User: How does this nanobody sit on its target, a bacterial DksA/TraR C4-type zinc finger protein?

Target: MDELTETQLAELLADLKRLKAELEDMLHESASRTTTVHLDQSAVGRVSRIDAIQQQKMAQAERTRAQARLIRVLQALKWAHDDEYGDCKLCGEPIGFKRLKARPESPFCVPCASKMEAR

Starting nanobody: EVQLVESGGRLVRTGGSLRLSCAASGYTVGDYPHGWFRQAPGKEREVVAAISDGGSPTWYADSVKGRFTISRDNAKNTVYLQMNSLKPEDTAVYYCARINLGGYSDTLAGFLDYWGQGTQVTVSS

Here is the predicted structure of the unmutated complex.
Amino acid sequence: MDELTETQLAELLADLKRLKAELEDMLHESASRTTTVHLDQSAVGRVSRIDAIQQQKMAQAERTRAQARLIRVLQALKWAHDDEYGDCKLCGEPIGFKRLKARPESPFCVPCASKMEAR
Amino acid sequence: EVQLVESGGRLVRTGGSLRLSCAASGYTVGDYPHGWFRQAPGKEREVVAAISDGGSPTWYADSVKGRFTISRDNAKNTVYLQMNSLKPEDTAVYYCARINLGGYSDTLAGFLDYWGQGTQVTVSS
């Protein structure tokens, strides 16, 4: 795998900052969807209440996933600030531009990520 | 033998302040990012705050931003959560966790390596 050029690094840093802003915006907009499900409907609404509760849980899960991703983005930005961005945090080899272009917050190269995901 | 032990949770009144501690053993706390998470009754566990392996940047959920501060003391191998202006909705079990540098997973379970048993914070009206 090749180390990043200066141009590639600048592009990925811009991508990280854009992704950070997008995730922050998504989390701000979704805050109202995690409010308590309104359960004032009578027996007619029992099935509808269950569906509403499940929709609330799905929105909460989406919010949690965005939070987790945002925190990885922040960690990647810190690595970039410290001149540590682009190297696999498990094996030390370059992650590579293609992988980072798809997921700039990635901490591992493809082989190492596959090992961790198999767990 | 990595361990994380939370402490400092207790009953406080609305508007009060509380500091949670997370003592780490088996590794150096400064080498990893960490987070505080909470689970209120009937709710899923949510991320409250996170701190990068360098101590900065930090991140906060909107619900606690401006009121909570995550920090660490590398000499004591301890991560902290300072909680000010507490509200009843802050009532939860609070967990300290080491953030998983492994794998690509956006789920909370894949996001964390190790976490403690939790400490109860209760905020009364």

Model: Its CDR2 and CDR3 loops lie against a largely helical surface around target Ile71. Numbering is sequential along each chain, not an antibody scheme. All structures and binding effects here are computed, not measured.

User: What about tyrosine in place of the binder's Pro57, valine in place of Leu101 and leucine in place of Gly102?

Model: On the target, Pro57 touches Leu74 and Lys78, Leu101 touches Trp79, and Gly102 meets little. The mutant is predicted to bind better and becomes the baseline. The pose shifts: Tyr57 reaches target Leu77 and His81, Val101 adds Gln75, and Leu102 covers Trp79, Lys89, Pro107 and Phe108, probably burying more nonpolar surface.

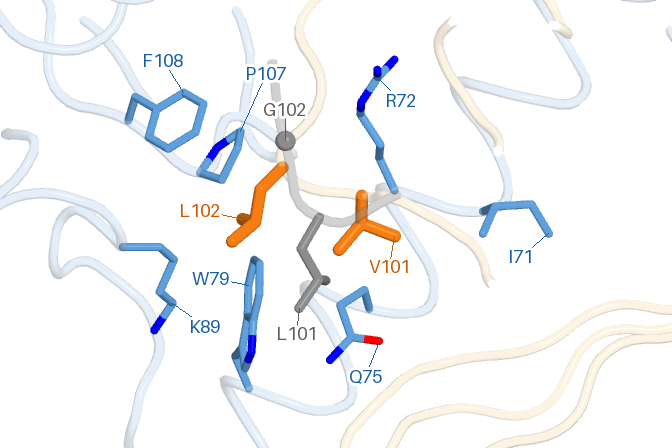
Val101 and Leu102 (orange) near target Trp79 and Phe108 (blue), with the old residues overlaid (gray). Dashes in these pictures mark polar contacts in a single prediction; the description keeps to bonds found in a majority of the models.

User: Glycine in place of Asp53, aspartate in place of Leu102 and tryptophan in place of Phe111?

Model: Asp53 hydrogen-bonds to target Gln75 and salt-bridges Lys78, Leu102 covers the target's Trp79 patch, and Phe111 meets target Ala68, Ile71 and Arg72. A large predicted loss follows, with no reliable pose. Charge on that oily patch may contribute.

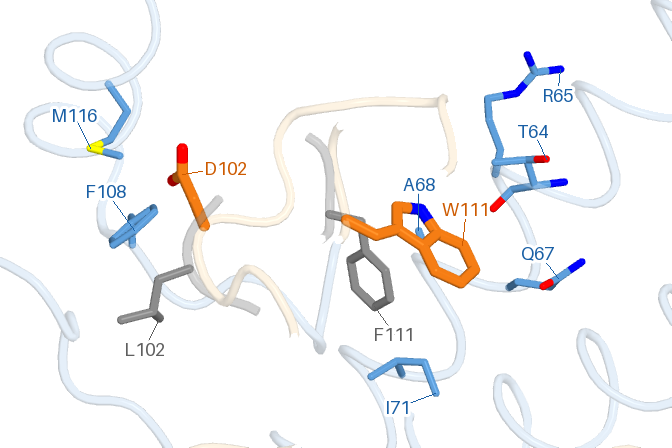
Asp102 and Trp111, overlaid on the baseline pose near target Phe108 and Ala68.

User: Valine in place of Gly103 and leucine in place of Phe111?

Model: Gly103's backbone bonds to target Arg72, which Phe111 also touches. This pair is predicted to strengthen binding and is kept. Val103 retains the bond, Leu111 releases Arg72, and binder Thr107 and Leu108 engage target Thr64. The smaller leucine may let the loop settle closer.

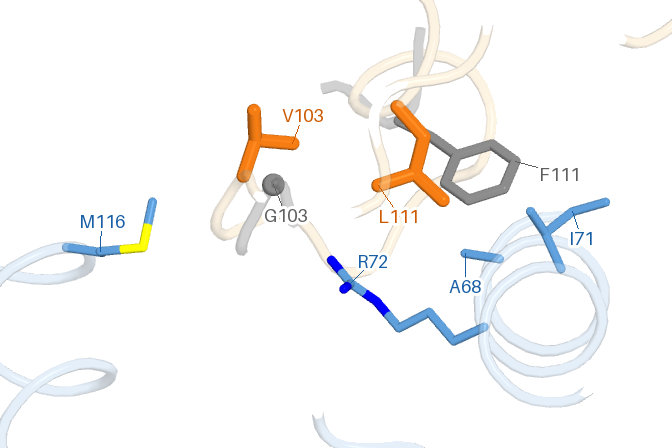
Leu111 and Val103 beside target Ala68, Ile71 and Arg72.

User: Asparagine in place of Asp53 and valine in place of Leu102?

Model: Asp53 holds target Gln75 and Lys78, and Leu102 the Trp79 patch. Predicted binding is far worse. Asn53 loses target Lys78, while Val102, probably too short, loses Trp79 and Pro107.

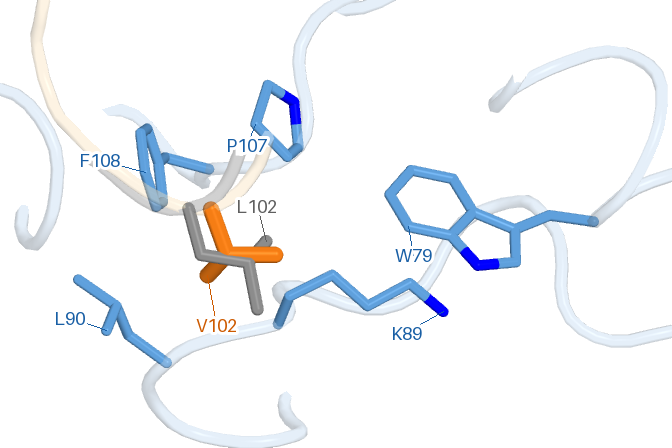
Val102 facing target Trp79, Lys89 and Phe108.

User: Serine in place of both Asp53 and Tyr57, and glycine in place of Val103?

Model: Asp53 pairs with target Lys78, Tyr57 spans target Leu74, Leu77, Lys78 and His81, and Val103 bonds to Arg72. The result is a predicted loss. The Gln75 and Arg72 bonds survive, but the salt bridge goes and Ser57 reaches only Leu74, suggesting that lost packing matters.

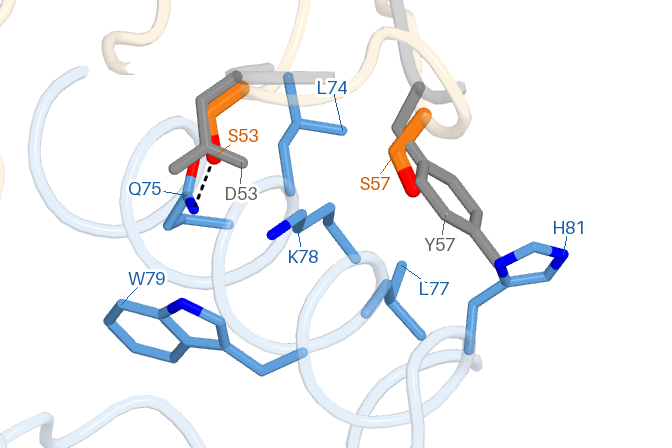
Ser57 and Ser53 near target Leu74, Gln75 and Lys78.

User: Aspartate in place of both Leu102 and Tyr104, and tryptophan in place of Leu111?

Model: These touch, respectively, the target's Trp79 patch, Met116 and Glu117, and Ala68 and Ile71. The mutations are predicted to weaken binding greatly, leaving no dependable pose. Burying two carboxylates could be costly.

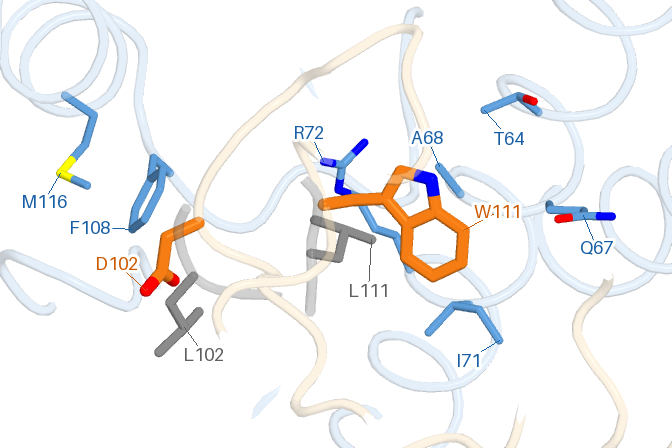
Asp102 and Trp111 with target Phe108, Ala68 and Ile71.

User: Leucine in place of Ile99, arginine in place of Tyr104 and tyrosine in place of Leu108?

Model: On the target, Ile99 contacts Ile71, Tyr104 contacts Met116 and Glu117, and Leu108 contacts Thr64 and Gln67. The predicted loss is large, and an uncertain pose leaves its cause open.

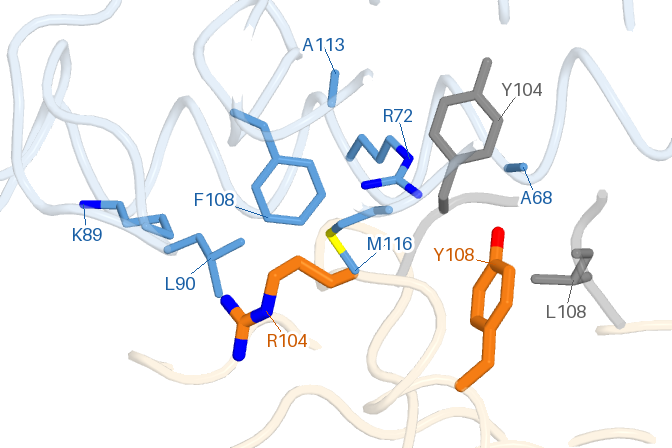
Tyr108 and Arg104, overlaid on the baseline pose near target Ala68 and Met116.

User: Tryptophan in place of Asp53, methionine in place of Tyr57 and valine in place of Ser105?

Model: The first two flank target Lys78, and Ser105 has a backbone hydrogen bond with target Arg72. This mutant is predicted to bind far worse and cannot be placed reliably. Tryptophan might crowd the helix.

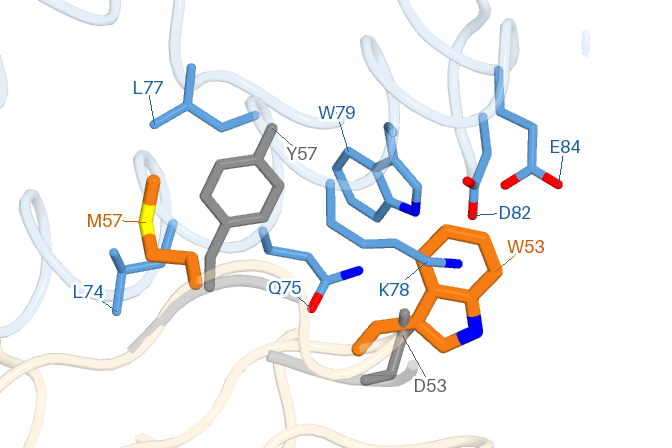
Trp53 and Met57, overlaid on the baseline pose around target Lys78.

User: Isoleucine in place of Gly54 and valine in place of Thr107?

Model: Gly54 grazes target Lys78, and Thr107 rests on target Thr64. Predicted binding falls sharply, without a convincing pose. The loop may need glycine's flexibility, or threonine's hydroxyl may matter.

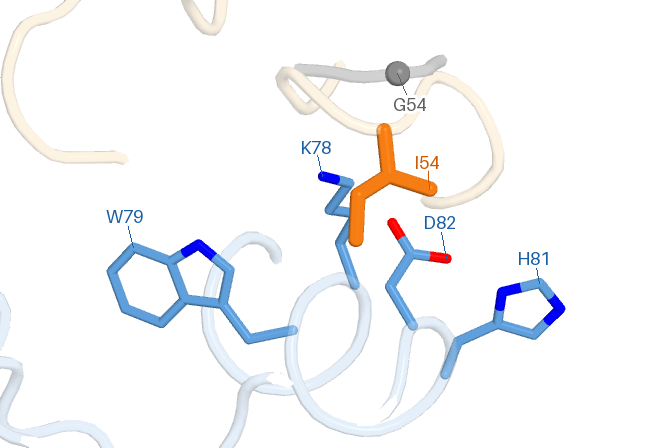
Ile54, overlaid on the baseline pose near target Lys78 and Asp82.

User: Lysine in place of Tyr57, aspartate in place of Tyr104 and phenylalanine in place of Leu111?

Model: The tyrosines lie against target Lys78 and Met116 respectively, and Leu111 against Ala68 and Ile71. Together the mutations bring a large predicted loss. Lys57 and Phe111 keep their partners, while Asp104 trades packing for salt bridges to target Arg72 and Arg103. Those may not repay the packing, and target Lys78 may repel Lys57.

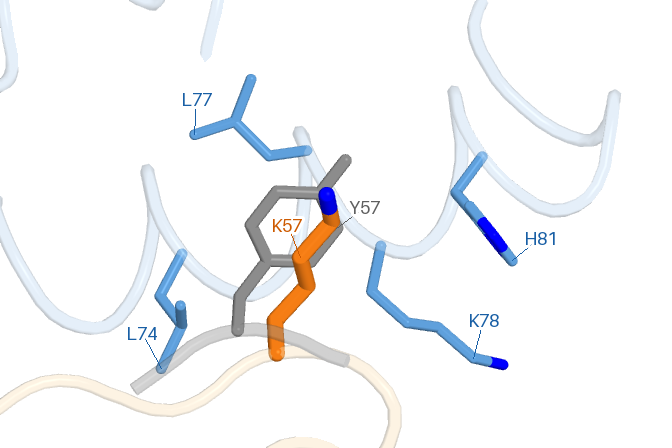
Lys57 beside target Leu74, Leu77, Lys78 and His81.

User: Serine in place of both Asp31 and Asp53, and leucine in place of Ala50?

Model: Asp31 has no steady partner, Asp53 holds target Gln75 and Lys78, and Ala50 brushes target Ile71 and Leu74. A predicted gain makes this the baseline. Binder Leu50 and Pro33 now press against Ile71, and Ser53 keeps the Gln75 bonds. Better packing plausibly outweighs the lost salt bridge.

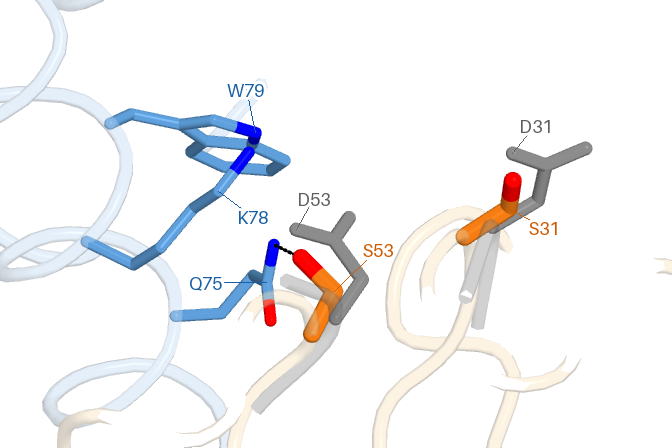
Ser53 and Ser31, shown with target Gln75, Lys78 and Trp79.

User: Glutamate in place of Pro33 and serine in place of Asp106?

Model: Pro33 touches target Ile71 and Gln75, and Asp106 touches target Arg65. The pair is predicted to weaken binding. Both replacements make scant contact, and binder Ser53 loses its Gln75 bonds. Glutamate probably suits the nonpolar Ile71 poorly.

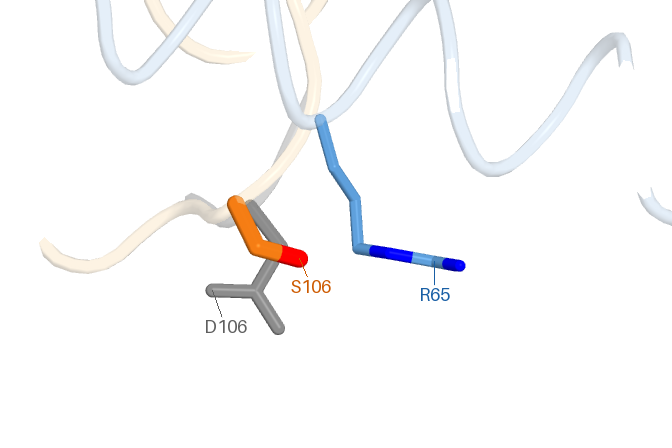
Ser106 near target Arg65.

User: Glycine in place of Ser53, and leucine in place of both Ile99 and Val101?

Model: On the target, Ser53 bonds to Gln75, Ile99 meets Ile71, and Val101 spans Ile71, Arg72, Gln75 and Trp79. Predicted binding is essentially unchanged, so the baseline stays. Gly53 keeps the backbone bond and the leucines keep most packing, which likely explains the tolerance.

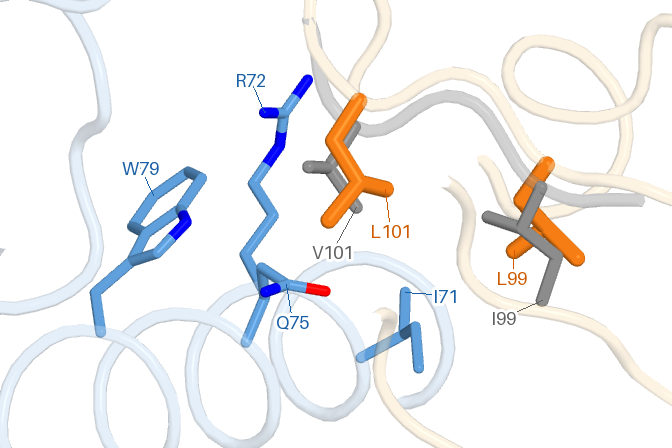
Leu101 and Leu99 near target Ile71, Arg72 and Gln75.

User: Isoleucine in place of Ser53, phenylalanine in place of Tyr104 and aspartate in place of Leu111?

Model: Their target partners are Gln75 for Ser53, Met116 and Glu117 for Tyr104, and Ala68 for Leu111. The mutant shows a steep predicted loss and no trustworthy pose. Bulk at 53 or buried charge at 111 could be responsible.

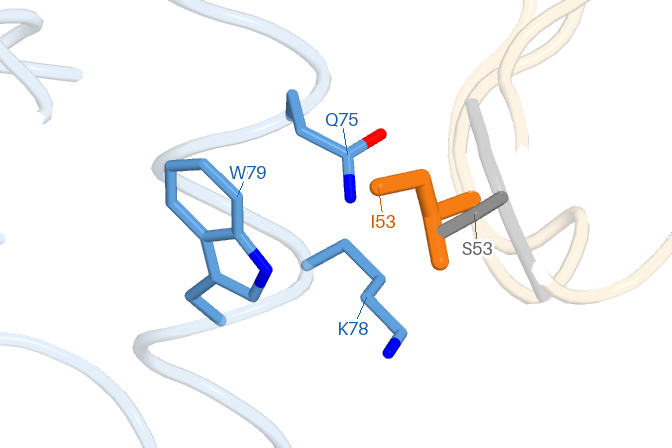
Ile53, overlaid on the baseline pose near target Gln75 and Trp79.

User: Phenylalanine in place of Leu102, glutamate in place of Asp106 and tyrosine in place of Leu108?

Model: These contact the target's Trp79 patch, Arg65 and Gln67 respectively. Binding is predicted to be much worse. Tyr108 adds target Thr64, but Glu106 only skims the surface and Phe102 loses target Pro107 and Phe108, perhaps because a rigid ring fits poorly.

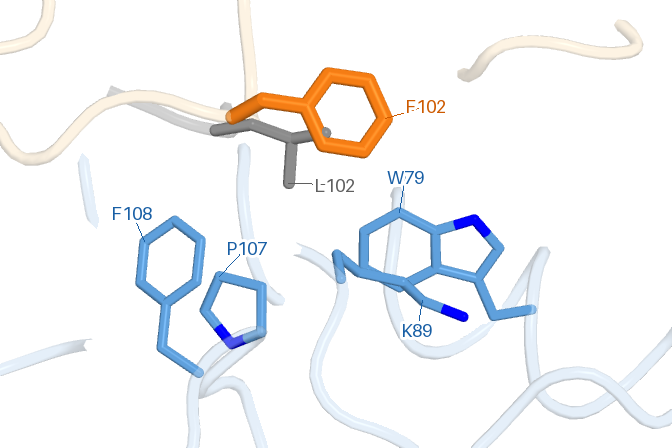
Phe102 with target Trp79, Lys89, Pro107 and Phe108.

User: Serine in place of both Tyr57 and Thr107, and tryptophan in place of Leu111?

Model: On the target, Tyr57 covers Leu74, Leu77 and Lys78, Thr107 meets Thr64, and Leu111 meets Ala68. This is a large predicted loss. Trp111 adds target Ile71, but Ser57 retains only Leu74 and Ser107 hardly reaches Thr64, so the serines may be too small.

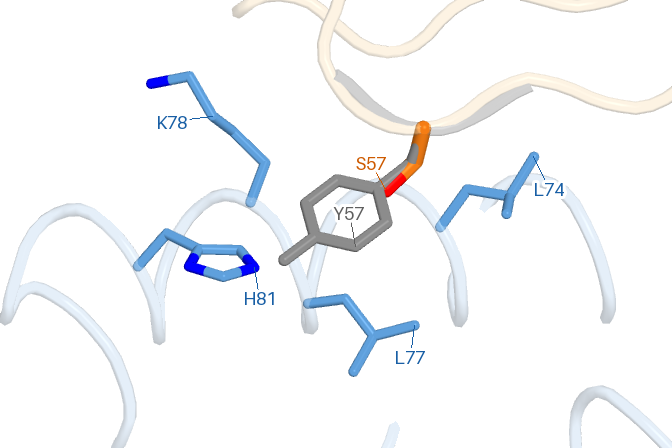
Ser57 facing target Leu74, Leu77 and Lys78.

User: Which design comes out best, and what does this target want?

Model: The best carries Ser31, Leu50, Ser53, Tyr57, Val101, Leu102, Val103 and Leu111, and is predicted to bind far better than the start.

Its sequence: EVQLVESGGRLVRTGGSLRLSCAASGYTVGSYPHGWFRQAPGKEREVVALISSGGSYTWYADSVKGRFTISRDNAKNTVYLQMNSLKPEDTAVYYCARINVLVYSDTLAGLLDYWGQGTQVTVSS

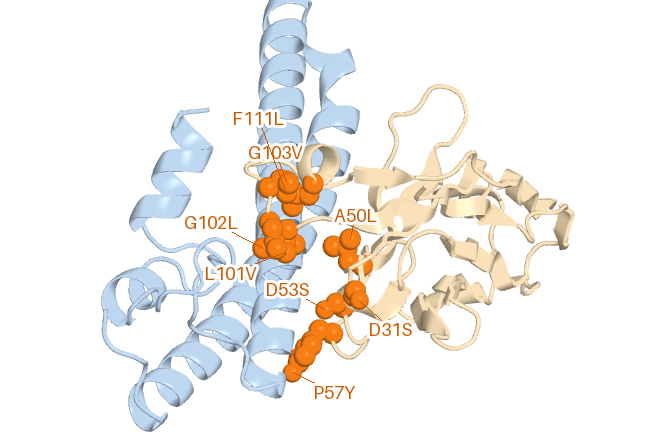
The final complex, with the target pale blue, the binder pale orange and mutated side chains as orange spheres.

Because mutations come in groups, individual preferences are inferences. The predictions favor nonpolar side chains at binder positions 33, 50, 99 and 101 around target Ile71, and leucine at 102 on the target's Trp79 patch. They also favor tyrosines at 57 and 104, against target Leu77 and Met116 respectively, leucines at 108 and 111, and a small residue at 53 bonding to target Gln75, with no salt bridge required. They disfavor mutants that put charge at 33, 102, 104 or 111, bulk at 53 or 54, serine at 57, tyrosine at 108 or tryptophan at 111.